# Tuning a minibinder against an Acetobacteraceae esterase

A leucine on a surface loop of this Acetobacteraceae esterase lay between side chains from two helices of the starting design, a 63-residue minibinder. The binder's C-terminal tail reached toward neighboring loops.

Target sequence: MMSDLSSRQYVIVHGYRATPEAHWFPWLKAQLEQTGAKVHVPALPSSQAPDPQIWAETLNTVLPHLTPQTVLIGHSLGCITLLRHLLSRPVGETLGGYVLISGFDQPLEALPHLNGFTDCPLDYDALRRLSAFRASVFSDNDLVVAPQCSRSLAASLQTTTLEVPGGGHFLGREGFEQFPALLDLLQQV

Starting binder: SLLEAILAPKIRRLGELQRKGMRERARRAAQGKLPDEGMSEEQQADQREFEALRKIMIENTDL

Predicted complex (target, then binder):
């Protein structure tokens, strides 16, 4: 059975002080579009001084409904943002998958002004029920999100893990203008 | 760019401090010590330098 009779949809959710043009986002968008998928990389407002309510409202506007063809991919602060979006969708909606790159759901000591994003505990059981494909990607040397934060979130969500030695925070300046291992992981959706 | 050239030595130093700290924490764990138990003045200074450099990196680079 071909999986794209109604085209697979990907949404890449960027993080703090990022843009849709950052890092690997444009490269991944182009790669996925070559398969016939629709790819959205919404520009979340004021990413240099982000507000969790405004970011949630932005996602509500650009992605009001989930379908089994929907796959969400988050980076850093974009991970908790997409997870809260999933929890706010109408009862009964599910999606094709979610992928969390350098994800966290606890306050970051280095970035206390972001604590509003992590004030409410996640419902891990609900998030696990929303999709059979759940993945986490993190490195052993991330200087922004301590790897243990990502590992802890992965354990709570029972995600498939891709650990990337030396990957840092997966930034363009760290060599991640392309991310072939992430593309390979996405083949499993 | 000029910004990348200004930040490069700080980011290299940050990596050096991270690796040094990881080695020291592994050594302490092998001795049965808690991570911060009995840290030397040098280790405490390294931690302060690490935190300061991380703040500079975070404030001045794309994330």
């Amino acid at each position: 059975m071909m999986s794209d009779l109604s085209s697979r949809q990907y949404v890449i959710v960027h993080g703090y002080r990022a843009t849709p043009e950052a890092h690997w986002f444009p490269w991944l968008k182009a790669q996925l579009e070559q398969t016939g998928a629709k790819v959205h990389v919404p520009a979340l407002p004021s990413s240099q001084a982000p507000d969790p309510q405004i970011w949630a409202e932005t996602l509500n506007t650009v992605l009001p409904h989930l379908t089994p063809q929907t796959v969400l991919i988050g980076h850093s602060l974009g991970c908790i943002t997409l997870l809260r979006h999933l929890l706010s969708r109408p009862v009964g909606e599910t999606l094709g998958g979610y992928v969390l790159i350098s994800g966290f759901d606890q306050p970051l000591e280095a970035l206390p002004h972001l604590n509003g994003f992590t004030d409410c505990p996640l419902d891990y059981d609900a998030l696990r029920r929303l999709s059979a494909f759940r993945a986490s990607v993190f490195s052993d040397n991330d200087l922004v999100v301590a790897p243990q934060c990502s590992r802890s979130l992965a354990a709570s969500l029972q995600t498939t893990t891709l650990e990337v030695p030396g990957g840092g925070h997966f930034l363009g300046r760290e060599g991640f203008e392309q991310f072939p291992a992430l593309l390979d992981l996405l083949q499993q959706v | 760019s000029l910004l990348e050239a200004i930040l490069a030595p700080k980011i290299r130093r940050l990596g050096e401090l991270q690796r040094k700290g990881m080695r020291e924490r592994a050594r302490r764990a092998a001795q049965g010590k808690l991570p911060d138990e009995g840290m030397s003045e040098e280790q405490q200074a390294d931690q302060r330098e690490f935190e300061a450099l991380r703040k500079i990196m975070i404030e001045n680079t794309d994330l």

All structures and effects on binding came from computational prediction, and none was measured. Each variant was built on and compared with the best design so far, called the template.

## Helix 1 and the loop around target L143

Q18H brought no predicted change from the starting design. In helix 1, binder Q18 had hydrogen-bonded to the backbone of target N141 and packed against both N141 and L143, the leucine between the helices. Histidine kept only the L143 contact, and binder M57 slipped off that leucine. These losses carried no apparent cost, but the template stayed as it was.

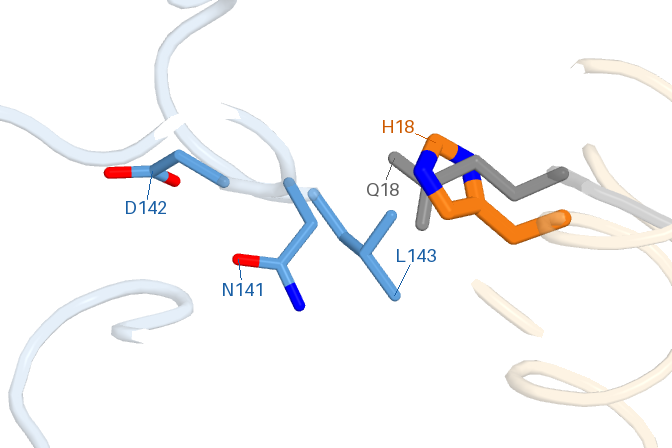
Q18H beside target N141, D142 and L143, with the old side chain gray, the new one orange and target residues blue. The close-ups each come from a single predicted structure, whose polar contacts are dashed; a bond that most other predictions lack is treated as absent in the text.

The predicted effect of A8E/I11F on binding was positive, and this variant became the template. Binder I11 had only grazed target R173, whereas phenylalanine packed against it, a pairing that suits an aromatic ring and arginine's flat, charged end. Position 8 made no steady contact before or after.

Elsewhere, binder R54 gained a hydrogen bond to the target L143 backbone, M57 reached target V144, and D62 met target R17. Binder T61 let go of target R173, and L63 lost its bond to target H23. Neither substitution was tested alone, so the gain belonged to the pair.

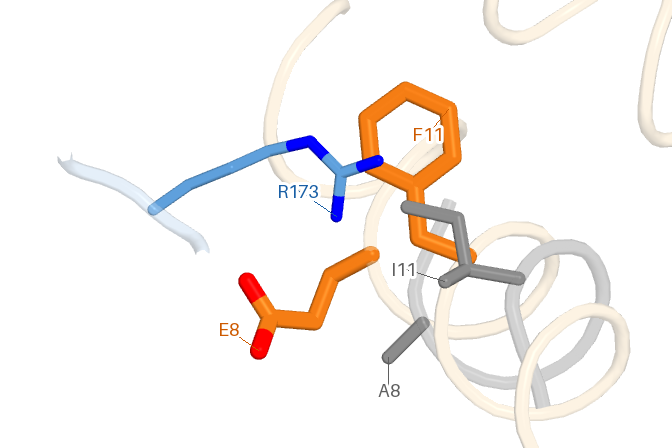
I11F and A8E, shown with target R173.

Q18M was judged strongly destabilizing for modelled binding and was discarded. Methionine still lay against target L143, but its nonpolar side chain could not reproduce the bond to the N141 backbone. Histidine had lost that bond harmlessly on the earlier template, so the missing bond was an incomplete explanation. A polar side chain may simply suit this spot better.

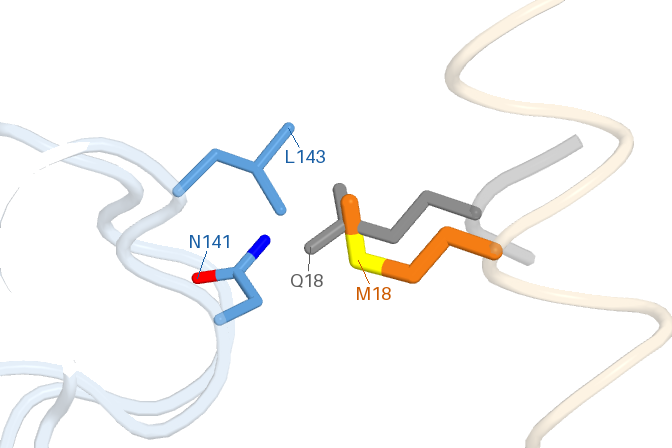
Q18M next to target N141 and L143.

## The end of helix 2 and the tail

E59A left predicted binding level with the template and was not kept. Binder E59 had bonded to target R17 through its backbone. With alanine that contact faded, but the backbone of binder I58 took up a bond to R17, while D62 left target A18. The glutamate side chain appeared dispensable.

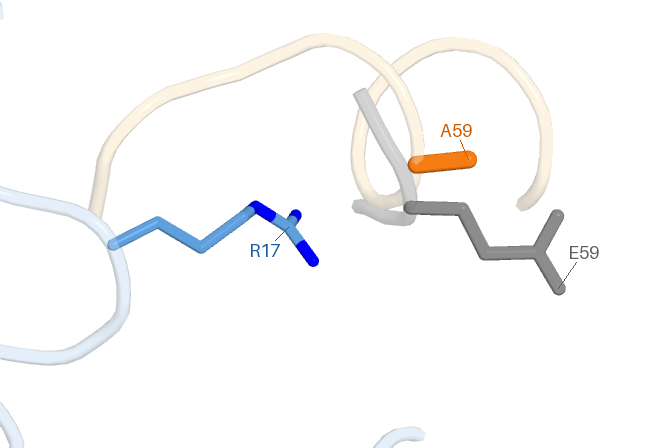
E59A near target R17.

T61V/L63Y had a negative effect on computed binding and was dropped. Binder T61 had rested on target L171, which valine, similar in size but lacking the hydroxyl, hardly reached. The terminal L63 had packed against target Y16, V144, H169 and L171, with its backbone bonded to Y16 and H75. Tyrosine preserved those bonds but traded L171 for L111.

Binder D62 also lost target A18 and H23. A new salt bridge from binder E8 to target R173, and packing of I58 on target A110, evidently did not compensate.

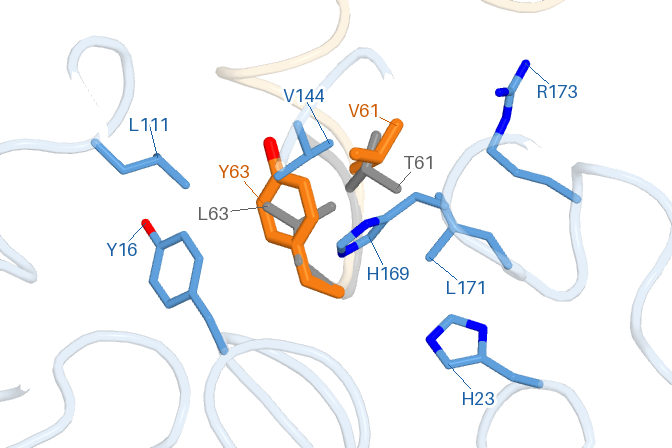
L63Y and T61V among target Y16, H23, L111, V144, H169, L171 and R173.

For M22L/E59W, the modelled verdict was destabilizing, and the template stood. In helix 1, binder M22 had touched target N141, but the shorter, branched leucine made no steady contact. Tryptophan at 59 retained the backbone bond to target R17 and added packing on H113. Either the lost reach or the added bulk could have been responsible.

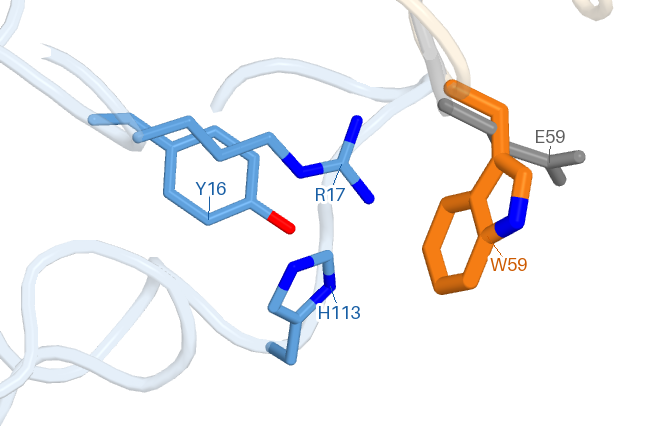
E59W with target Y16, R17 and H113.

E59A/T61S was a predicted improvement and became the template. Binder A59 maintained the backbone bond to target R17. Serine at 61 exchanged threonine's packing on target L171 for a hydrogen bond to R173. Binder R54 now packed on target L143, and the L63 backbone gained bonds to target S76 and H169.

Because E59A alone had been neutral on the same template, serine was the likelier source of the gain. A smaller side chain that still offered a hydroxyl may have let the tail settle more closely.

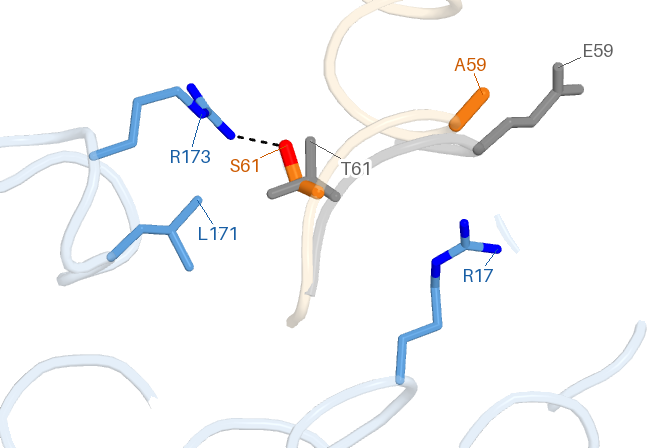
T61S and E59A beside target R17, L171 and R173.

The computed effect of D62P was neutral, so aspartate stayed. Binder D62 had packed against target R17 and A18 and bonded to H23 through its backbone. Proline, which has no backbone NH, lost that bond and packed on A18 and H23 instead. The position seemed to need no negative charge.

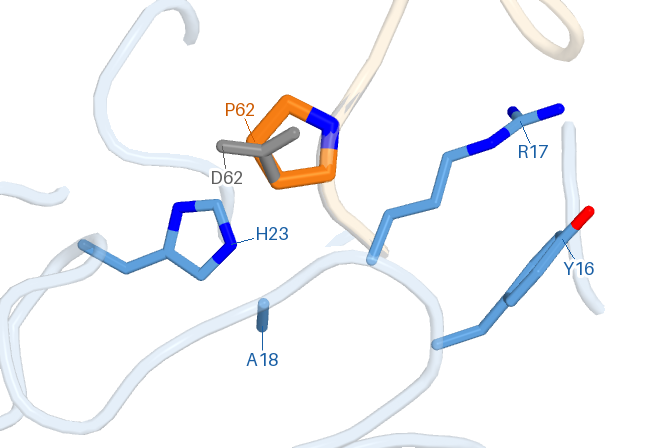
D62P alongside target Y16, R17, A18 and H23.

## The connecting loop and helix 2

L34A was likewise rated neutral for predicted binding and was not adopted. Binder position 34 lay in the loop between the helices, and neither leucine nor alanine made steady contact with the target.

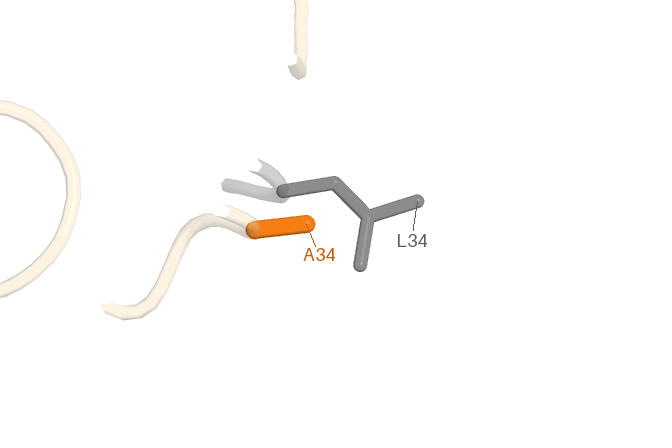
L34A, with no target residue close enough to be drawn.

K55R/A59E produced no predicted change, and the template was retained. Binder K55 had no steady partner, and arginine merely brushed target A110. Restoring glutamate at 59 left the backbone bond to target R17 intact, again suggesting that its charge mattered little.

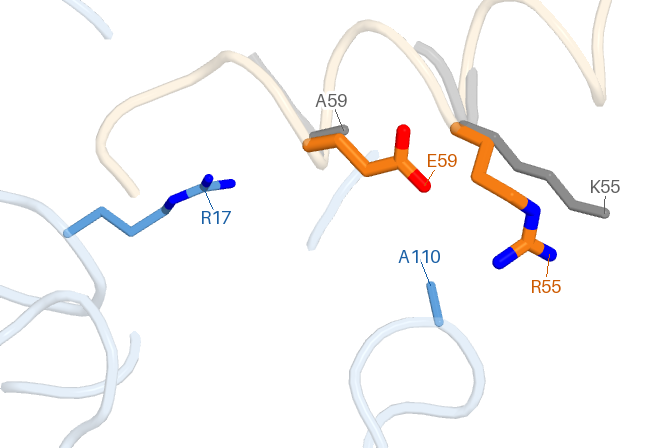
A59E and K55R near target R17 and A110.

M57F had a positive effect on modelled binding and was carried forward. Binder M57 had packed against target L143 and V144. Phenylalanine gave up V144, kept L143 and extended to L171, R173 and E174. Its broad, rigid ring probably bridged the two target loops better than a narrow, flexible methionine. The backbone of binder N60 also gained a bond to target R173, while L63 released target L171.

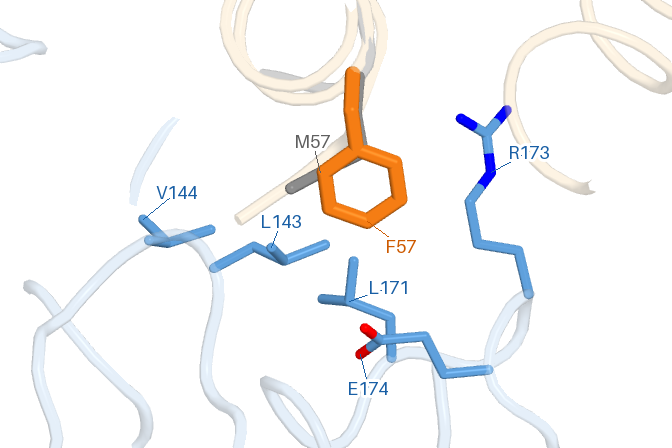
M57F among target L143, V144, L171, R173 and E174.

## The tail between target Y16 and R173

The computed verdict on S61K/L63N was strongly destabilizing, and it was rejected. Binder S61 had bonded to target R173 and, through its backbone, to R17. Lysine instead bonded to the target Y16 backbone and lay against V144 and L171. Asparagine at 63 lost leucine's packing on target Y16, V144 and H169 and the backbone bonds to Y16 and H75, making only a backbone bond to R173.

Binder F57 also lost target E174, and I58 lost its bond to target R17. The tail had apparently shifted out of its seat, through the long lysine, the polar terminal residue or both.

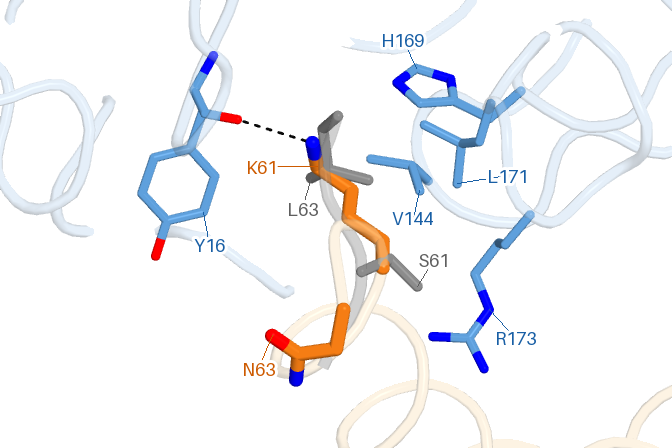
L63N and S61K near target Y16, V144, H169, L171 and R173, with the old binder laid onto the new pose.

Q18N/S61I was a large predicted regression and was set aside. Asparagine at binder position 18, one carbon shorter than glutamine, still touched target L143 but missed the N141 backbone. Isoleucine at 61 kept the backbone bond to target R17 but replaced the R173 hydrogen bond with packing. Binder M22 gained target D140, while F57 lost target L171 and E174, and A59 lost its bond to target R17. The cost could not be divided between the substitutions.

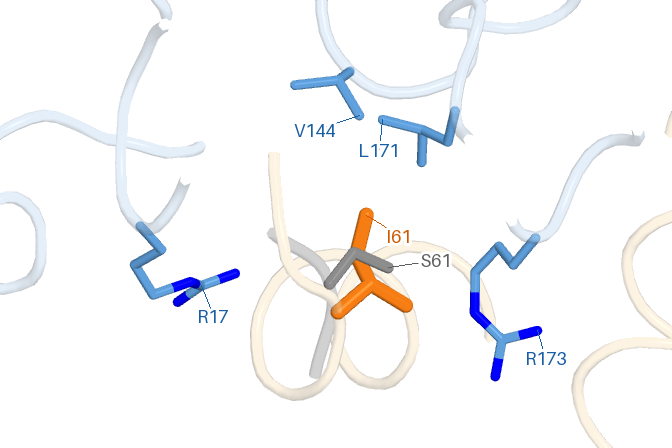
S61I with target R17, V144, L171 and R173.

The modelled effect of S61L was negative, so serine remained. Leucine surrendered the bonds to target R17 and R173 and packed on L171 and R173. Binder L63 regained target L171, but F57 again lost both L171 and E174. This single substitution suggested that a bulky, nonpolar residue at 61 sacrificed polar contacts and competed with the ring at 57.

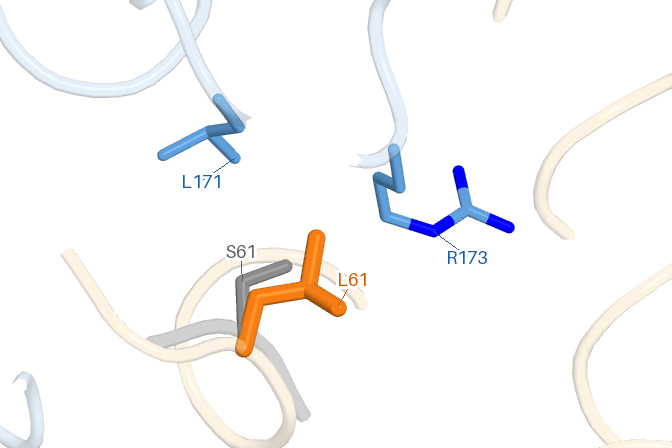
S61L against target L171 and R173.

## Helix 2 across target L143

R54M was rated strongly destabilizing for predicted binding and was not kept. Binder R54 had hydrogen-bonded to the backbone of target L143, while methionine could only pack against that residue. Binder F57 lost target E174, although L63 picked up target L111 and L171. Arginine's long reach and hydrogen-bond donors probably fixed the helix against the loop in a way that packing could not.

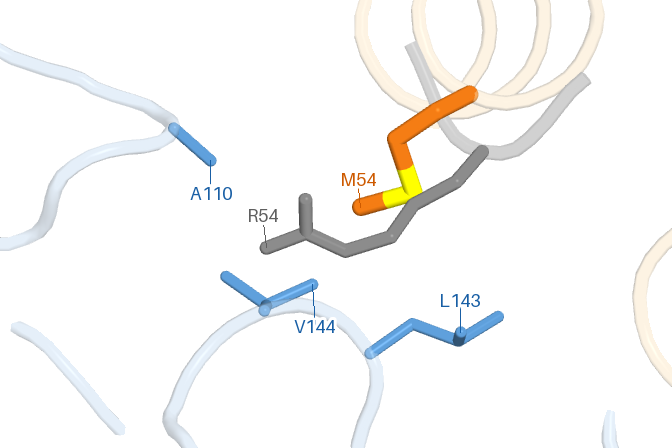
R54M beside target A110, L143 and V144.

F57Y showed no computed change from the template, which kept phenylalanine. Tyrosine preserved packing on target L143, L171 and R173 and turned the E174 contact into a hydrogen bond. The ring seemed to supply the benefit, with the new bond perhaps only repaying the cost of removing water from the hydroxyl.

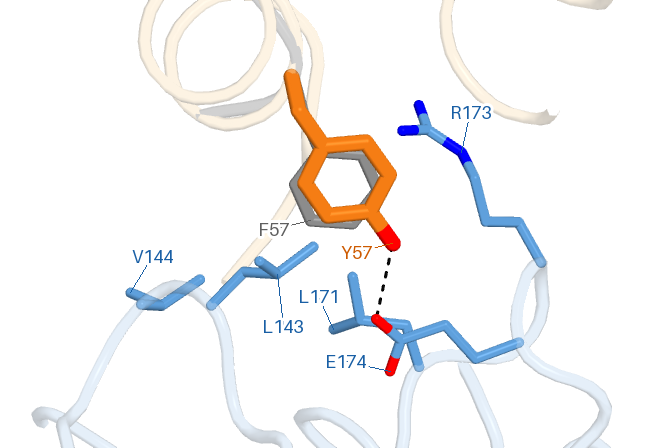
F57Y among target L143, V144, L171, R173 and E174.

R54E/I58Y had a strongly negative effect on predicted binding and was discarded. In the template, binder R54 bonded to the target L143 backbone, while I58 packed on target L111 and V144 and bonded through its backbone to R17. The variant could not be placed reliably on the target, so its contacts were unknown. Glutamate cannot donate arginine's hydrogen bond, and tyrosine may have been too large, but both explanations remained conjecture.

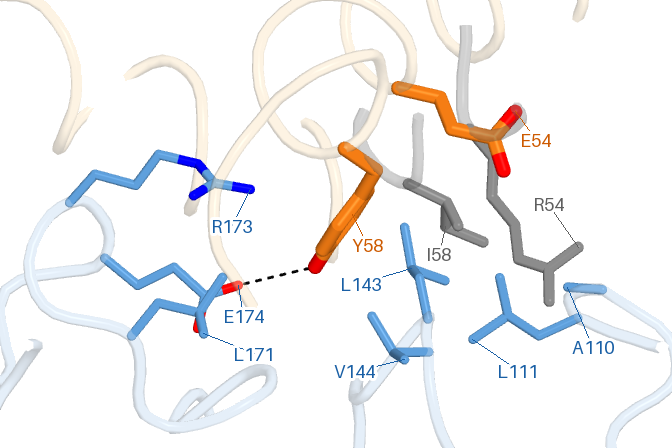
I58Y and R54E in an uncertain pose near target A110, L111, L143, V144, L171, R173 and E174.

## What this target wants from a binder

The best design carried A8E/I11F/M57F/E59A/T61S. It was predicted to bind far better than the start, with a confidently modelled interface.

Final binder: SLLEAILEPKFRRLGELQRKGMRERARRAAQGKLPDEGMSEEQQADQREFEALRKIFIANSDL

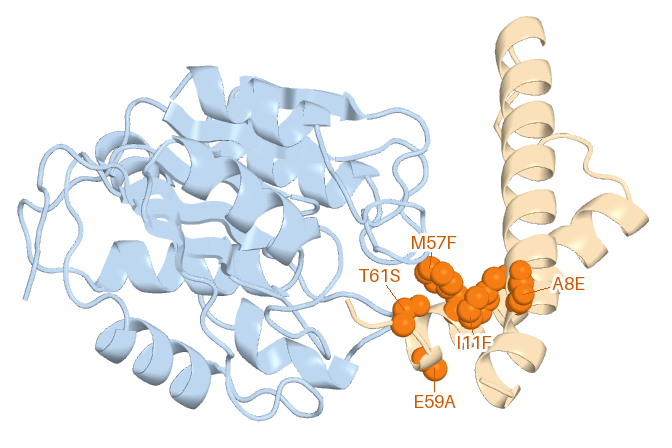
The final complex, with the target pale blue, the binder pale orange and side chains that differ from the start as orange spheres.

The predictions favored surrounding target L143 with nonpolar side chains, here binder L14, F50 and F57, while bonding to the backbone of its loop. Arginine at binder position 54 and glutamine at 18 supplied those bonds, and methionine at either was very costly, although histidine at 18 was tolerated early on. Toward target L171, R173 and E174, they favored phenylalanine or tyrosine at binder position 57. Binder F11 also covered R173, but its benefit was seen only together with E8.

In the tail, the models preferred a small, polar serine at 61 and a terminal leucine against target Y16, V144 and H169. Backbone bonds from binder positions 58 to 63 completed the interface, while positions 34, 55, 59 and 62 accepted modest changes. The predictions argued against losing R54 or putting bulk at 61. Replacing M22, I58 or L63 also called for caution, though each was changed only alongside another substitution.